# Reading a nanobody interface, substitution by substitution

How does a binder cover exposed hydrophobic side chains while accommodating the charged groups beside them? The site considered here mixes aromatic and aliphatic residues with aspartates and open backbone, and polar groups pay a price for leaving water unless they find partners. Our target is a gammaproteobacterial (S)-ureidoglycine aminohydrolase cupin domain-containing protein, and our binder is a nanobody. All structures and binding effects here come from computation, not measurement.

Target: MMLKLNTPITLDQLDSWGTVVDLGSTIVEGDANAYGKFTLGTPDQPSSGGYFGVTKSIFRMTYPFSEQATVVKGQVTLTNEDTGEKWTFKEGDSWIVEKGTKVLWQVDTDYFIKHYFSAN

Starting nanobody: QVQLQESGGGLVQPGGSLRLSCAASGDISKFLAMGWYRQSPGKQRELVATISRGGSTKHVYSVKGRFTISRENAKNAWYLQMNSLKPEDTGVYYCHALTKLFRGSWGQGTQVTVSS

In silico complex, binder last:
Amino acid sequence: MMLKLNTPITLDQLDSWGTVVDLGSTIVEGDANAYGKFTLGTPDQPSSGGYFGVTKSIFRMTYPFSEQATVVKGQVTLTNEDTGEKWTFKEGDSWIVEKGTKVLWQVDTDYFIKHYFSAN
Amino acid sequence: QVQLQESGGGLVQPGGSLRLSCAASGDISKFLAMGWYRQSPGKQRELVATISRGGSTKHVYSVKGRFTISRENAKNAWYLQMNSLKPEDTGVYYCHALTKLFRGSWGQGTQVTVSS
Repeated sequence: MMLKLNTPITLDQLDSWGTVVDLGSTIVEGDANAYGKFTLGTPDQPSSGGYFGVTKSIFRMTYPFSEQATVVKGQVTLTNEDTGEKWTFKEGDSWIVEKGTKVLWQVDTDYFIKHYFSAN
Repeated sequence: QVQLQESGGGLVQPGGSLRLSCAASGDISKFLAMGWYRQSPGKQRELVATISRGGSTKHVYSVKGRFTISRENAKNAWYLQMNSLKPEDTGVYYCHALTKLFRGSWGQGTQVTVSS
């Protein structure tokens, strides 16, 4: 299978996934409404890919998989809470994060969308 | 842990039709994704079709136009309508559900055999 990943993507093109709490995160601030659509497999499988969207918020998560992600829309500031390392990512920026990393998410814009690839 | 049970498999002639059903022990309106996979003898389990929480569907190229995934939230079930069946469609068909972002469940499988 080969899939073209289209951008632009808006939240109304993604499915509601409830809030980041339903995905295993802890909200610090904001509603943190979550959205997504899978592009390859599902995260319970050895590898997967998808779009993830979220509204303006601050939340904590421990990464349950290793992930490469690219920002599609908006801006996010991520803090590695194990090391104190902090980076701001805007459209076209990418990151890699290892499974088990504790990350503070600060969604800086009204909403944020990434495409990710994950491996377990 | 959600339990899934397939039904509707069987023996059918080429060109025939079958409808597979997956019954879930939980509220499927809460699932993030639902799907059908198949495994032919000597091969790995492969995707056939998925339906997202929002109802968006995806079918692999080899079944596109012949197979249709659908769901009934009120019955906690989703389906695979299989038309114009071919011998290469023979295999064990499994339903799959992603109930939370990192929690998947599989059914036990139902045999589909397409043969003269």

Numbering is sequential along each chain and follows no antibody scheme. Substitutions are always in the binder, and each step is compared with the parent, the best design so far.

## Step 1: H96->F

Probably, H96->F in CDR3 leaves the binder holding the target far less tightly. The histidine packs against target T42 and hydrogen-bonds to D44, whereas the variant has no reliable pose. Phenylalanine cannot donate that bond, a plausible cause.

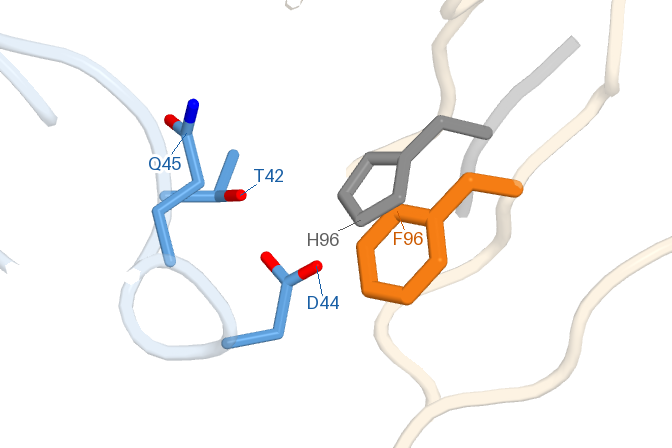
H96->F near target T42, D44 and Q45, with the old side chain in gray, the new in orange and target residues in blue. In every panel, a dashed line is a polar contact in that particular model; the description keeps to bonds found in a majority of the models.

## Step 2: R53->F + L98->F + G104->Y

With R53->F + L98->F + G104->Y, predicted binding weakens sharply. In the parent, R53 in CDR2 hydrogen-bonds to the target's S16 backbone. In CDR3, L98 nestles against target F38, T42, P43 and D44, and G104 grazes D44. Three new rings may crowd the interface, but the variant's placement is too uncertain to blame any one.

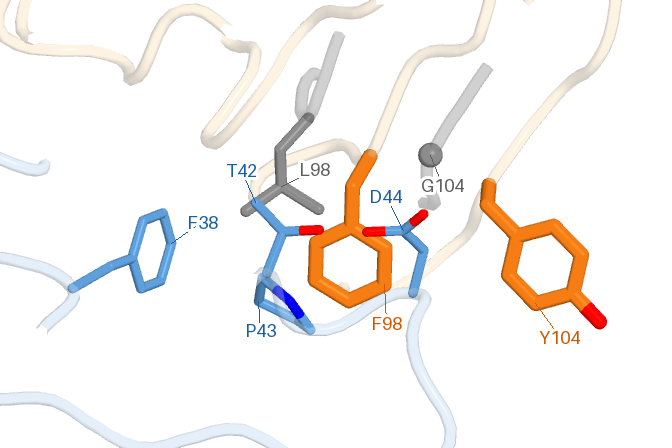
L98->F and G104->Y with target F38, T42, P43 and D44.

## Step 3: G104->D

Binding is modelled for G104->D, which hurts it greatly. The glycine's glancing contact with target D44 gives way to no dependable pose. Like charges may repel, or the loop may need glycine's small size and backbone freedom.

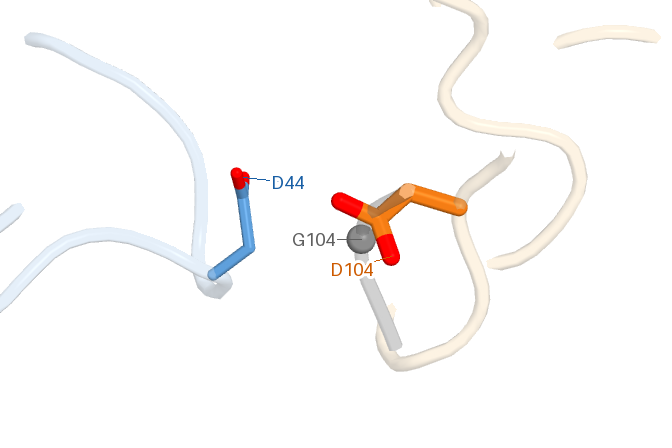
G104->D beside target D44.

## Step 4: G54->Y + T99->N + G104->K

G54->Y + T99->N + G104->K probably leaves the binder much more loosely bound. In the parent, the G54 backbone in CDR2 hydrogen-bonds to target D15, and T99 in CDR3 has no steady partner. The variant cannot be placed with confidence. A positive charge near target D44 does not save it, though the accompanying substitutions cloud that lesson.

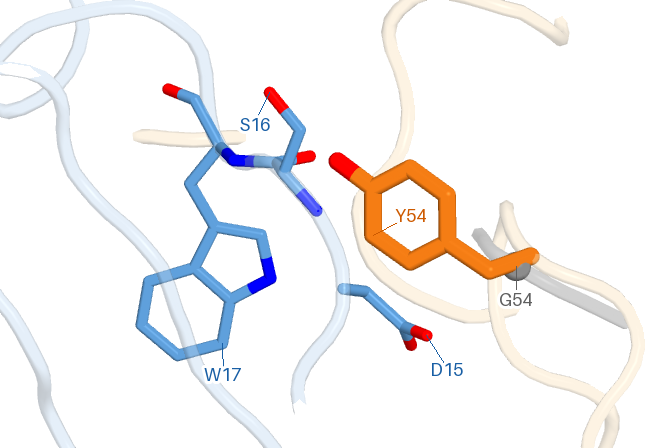
G54->Y, laid onto the parent's pose, with target D15, S16 and W17.

## Step 5: A33->Q + R53->N + G54->I

With A33->Q + R53->N + G54->I, computed binding improves, and this becomes the parent. Q33 in CDR1 still rests on target F38, N53 keeps the bond to the target's S16 backbone, and I54 trades hydrogen bonding to target D15 for packing.

Elsewhere, binder L32 gains target F38, and binder F102 gains W17 and L23. Binder L101 releases W17 and F38, and K58 loses its bond to the target's T39 backbone. This repacking may explain the gain, but no single substitution can claim it.

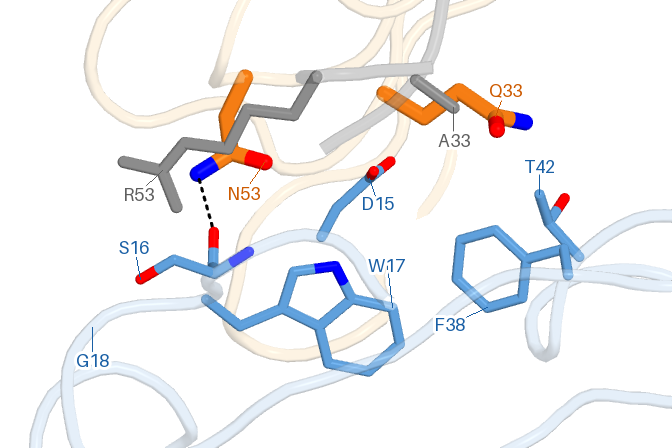
R53->N and A33->Q with target D15, S16, W17, G18, F38 and T42.

## Step 6: R103->N

Binding is computed for R103->N in CDR3, which hurts it. Either residue only brushes target D44. However, binder L32 loses target W17 and F38 while L101 takes them up along with P43, and binder S52 loses its hydrogen bond to D15. The arginine may help indirectly, through loop shape or attraction to the acidic surface.

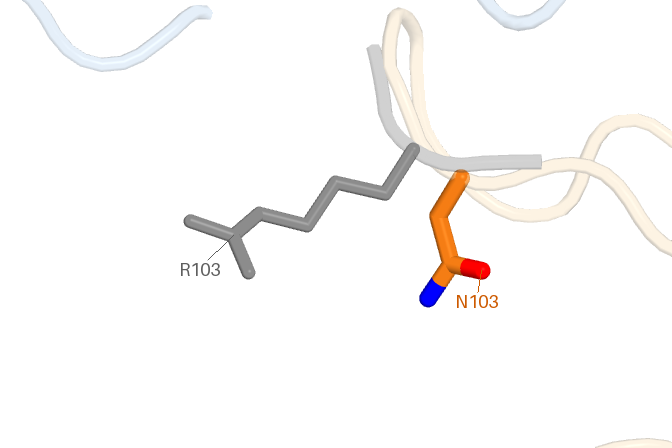
R103->N, with no target residue near enough to draw.

## Step 7: I54->G + T99->D

Probably, I54->G + T99->D leaves the binder gripping more tightly, so both are carried forward. The restored glycine only skims target D15, and D99, like the threonine, has no stable contact. Binder K58 gains a hydrogen bond to the target's F38 backbone, which may contribute. Evidently I54 is dispensable here.

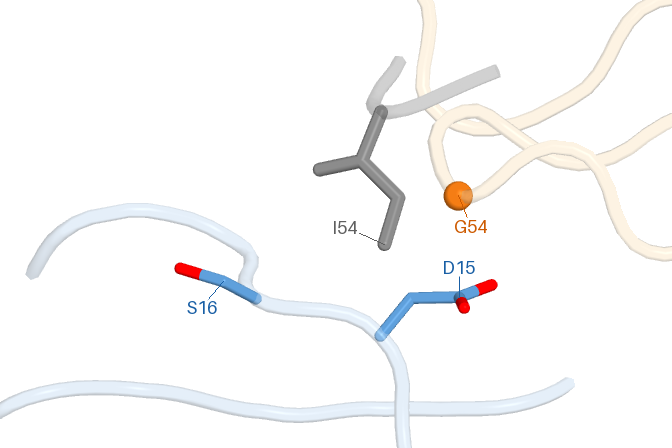
I54->G with target D15 and S16.

## Step 8: Q33->A + S56->T + L101->Y

With Q33->A + S56->T + L101->Y, predicted binding weakens. A33 still meets target F38, and T56 in CDR2 adds a faint contact with D15 to the one with K37. Y101 abandons the leucine's packing on target L23 and only grazes G24, while binder F102 picks up F65. Losing the leucine pair is one possible cause.

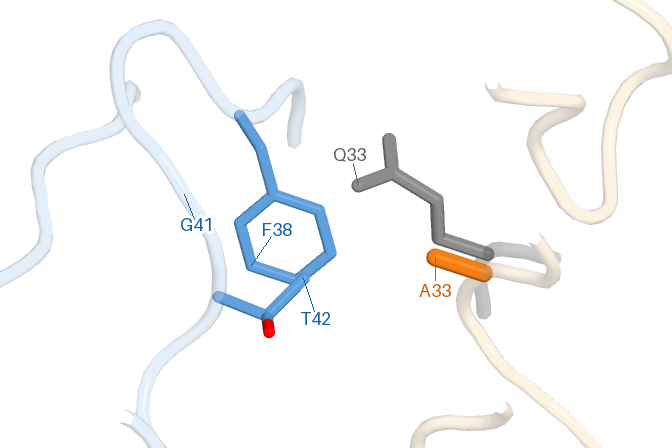
Q33->A with target F38, G41 and T42.

## Step 9: S56->I

Binding is predicted for S56->I, which neither helps nor hurts appreciably, so the parent stays. A light touch on target K37 becomes a light touch on D15. Extra hydrophobic bulk seems to find little to cover at this polar edge.

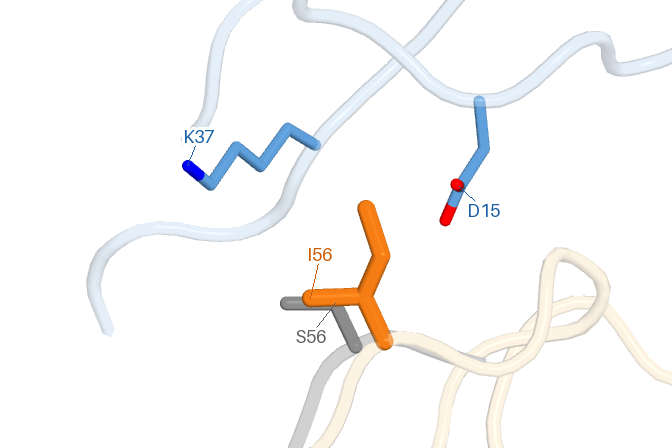
S56->I with target D15 and K37.

## Step 10: L32->P + L101->M

L32->P + L101->M probably leaves the binder less tightly bound. Proline in CDR1 keeps target W17 but loses F38. Methionine gives up target L23 for a marginal contact with D22. Both changes reduce hydrophobic packing, and either could matter.

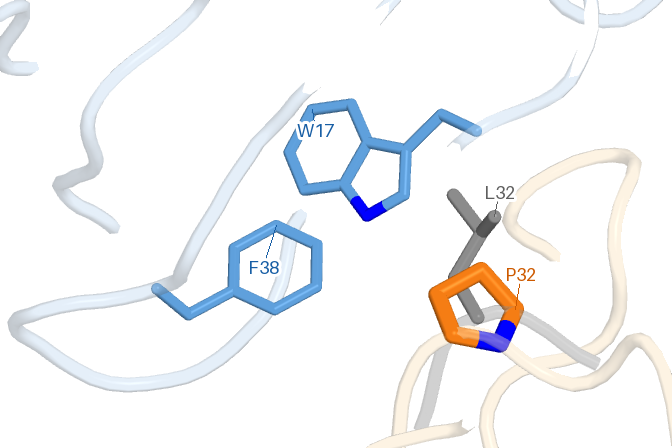
L32->P with target W17 and F38.

## Step 11: F102->V

With F102->V in CDR3, modelled binding weakens greatly. The ring spans target W17, L23 and P43, whereas valine reaches only P43 and F65. Hydrophobicity alone appears insufficient without the reach of a broad ring.

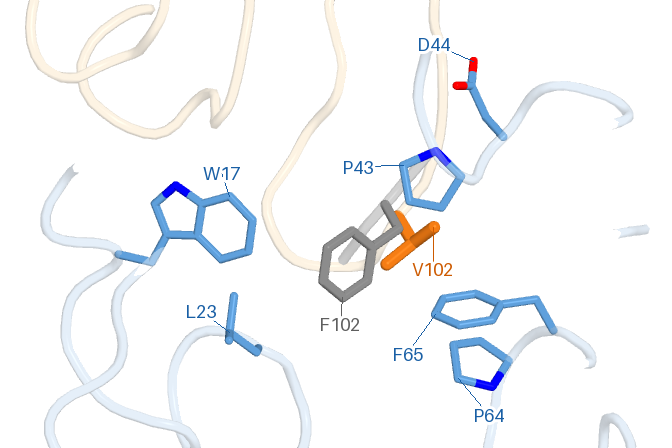
F102->V with target W17, L23, P43, D44, P64 and F65.

## Step 12: S52->K + G54->F + G104->R

Binding is modelled for S52->K + G54->F + G104->R, which hurts it severely. The parent's S52 in CDR2 hydrogen-bonds to target D15, and its two glycines lie lightly against target D15 and D44. No trustworthy pose emerges. Three small residues grow at once, so crowding is plausible but cannot be located.

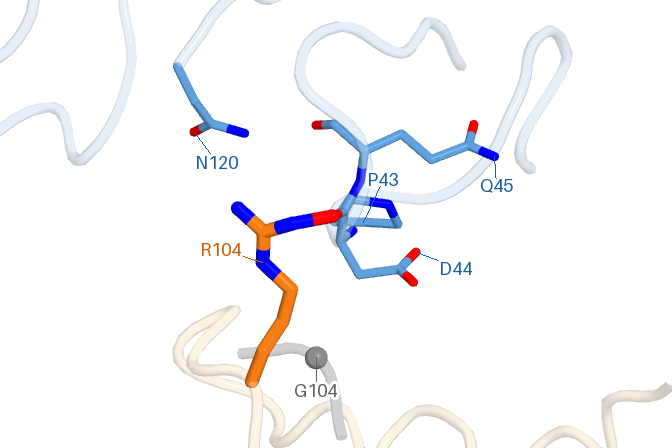
G104->R with target P43, D44, Q45 and N120.

## Step 13: L32->I + H96->W

Probably, L32->I + H96->W leaves the binder less firmly attached. I32 retains target W17 and F38. W96 keeps T42 and both packs against and hydrogen-bonds to D44; unlike phenylalanine, it has a ring NH. Binder F102 gains target F65, but L98 loses T42 and K58 loses its backbone bond, perhaps because the larger ring shifts the fit.

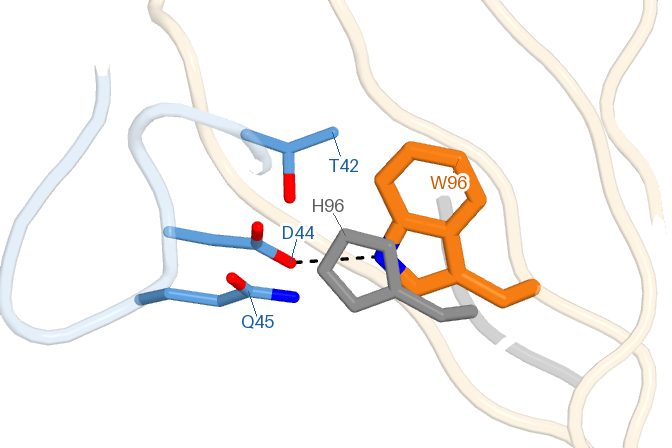
H96->W with target T42, D44 and Q45.

## Step 14: K58->E + L98->R

With K58->E + L98->R, predicted binding falls steeply, and the pose becomes uncertain. Glutamate in CDR2 cannot replace lysine as a donor to the target's F38 backbone. Arginine brings charge where leucine fits against target F38, T42, P43 and D44. Either mismatch could suffice.

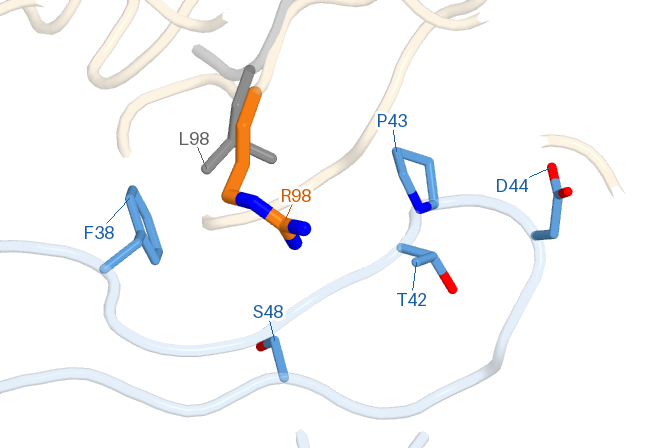
L98->R with target F38, T42, P43, D44 and S48.

## Step 15: L32->P

Binding is computed for L32->P alone, which hurts it greatly. Proline again keeps target W17 and loses F38. Binder K58 also loses its backbone bond, K100 its packing on target D22, and L101 its packing on L23, suggesting that proline disturbs the wider fit. The contacts do not clearly explain why the loss is milder alongside L101->M.

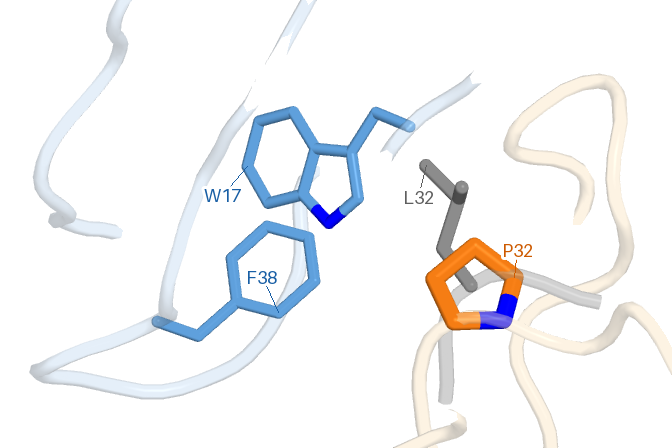
L32->P beside target W17 and F38.

## Step 16: N53->I

N53->I probably leaves the binder holding on more tightly, and it joins the parent. The hydrogen bond to the target's S16 backbone gives way to packing on D15, and binder K100 gains target L23. An exposed hydrogen bond competes with water, so close packing may be worth more here.

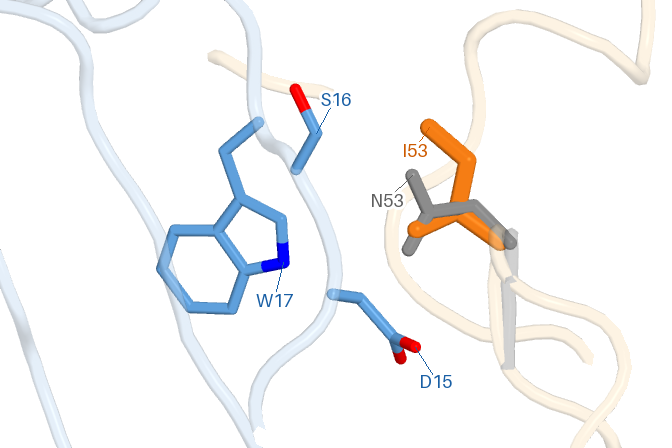
N53->I with target D15, S16 and W17.

## Step 17: F102->Y

With F102->Y, predicted binding holds roughly steady, and the parent is retained. Tyrosine keeps target W17 and P43 and swaps L23 for F65, while binder K100 gains a hydrogen bond to the W17 backbone. Set against valine, this supports the value of an aromatic ring.

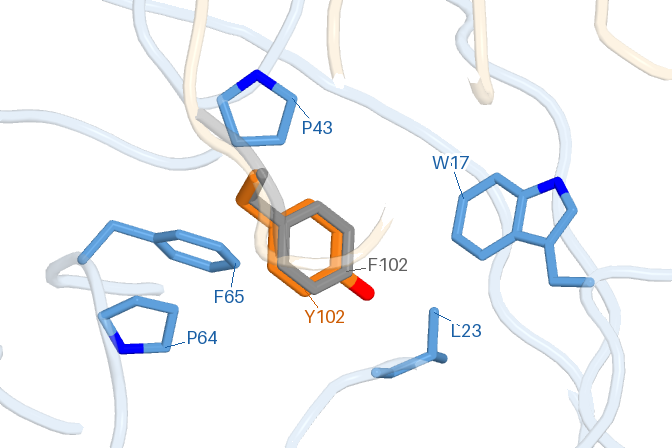
F102->Y with target W17, L23, P43, P64 and F65.

## Step 18: S52->K + K100->E

Binding is modelled for S52->K + K100->E, which hurts it. K52 forfeits the serine's bond to target D15 and leans on K37, another positive residue. E100 in CDR3 largely withdraws from target D22 and L23, possibly repelled by the aspartate. Binder K58 loses its backbone bond too, and a new salt bridge from binder K30 to target D22 apparently cannot compensate.

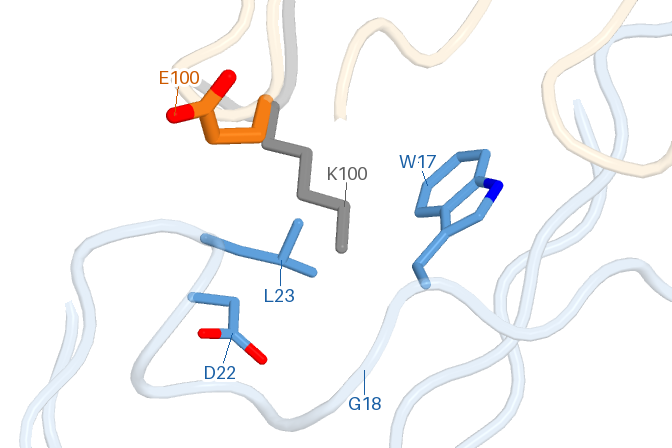
K100->E with target W17, G18, D22 and L23.

## What this target wants

The best design comes from step 16 and carries A33->Q + R53->I + T99->D relative to the start. Its interface is confidently modelled, and it is predicted to bind far better.

Final nanobody: QVQLQESGGGLVQPGGSLRLSCAASGDISKFLQMGWYRQSPGKQRELVATISIGGSTKHVYSVKGRFTISRENAKNAWYLQMNSLKPEDTGVYYCHALDKLFRGSWGQGTQVTVSS

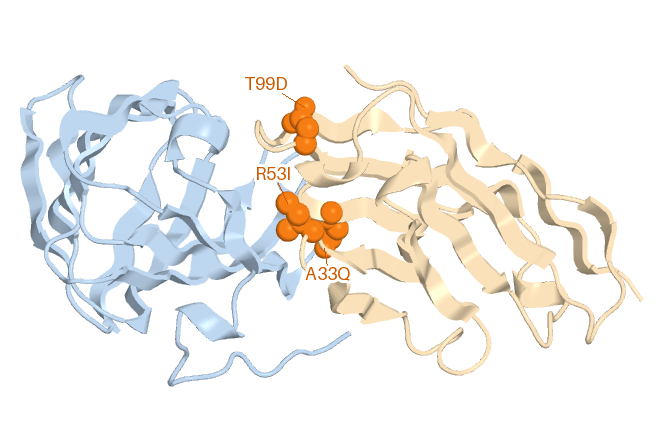
The final complex, with the target in pale blue, the binder in pale orange and side chains that differ from the start as orange spheres.

The predictions favor hydrophobic coverage by binder L32 over target W17 and F38, L98 over F38 and T42 to D44, and L101 against L23. Binder position 102 suits an aromatic ring reaching target W17 and P43. Binder I53 packs on target D15, Q33 on F38 and T42, and K100 on D22 and L23.

Around this packing, the favored designs keep hydrogen-bond donors: binder S52 for target D15, H96 for D44, K58 for the F38 backbone, and the untested framework Y37 for Q45. They also keep binder R103 and G104, while position 56 appears tolerant.

The predictions argue against proline at binder position 32, phenylalanine at 96, valine at 102, asparagine at 103 and aspartate at 104. Other bulky residues at 104, rings at 54, larger residues at 52 and 98, and charge reversals at 58 and 100 also look unfavorable, although that evidence comes only from combined substitutions.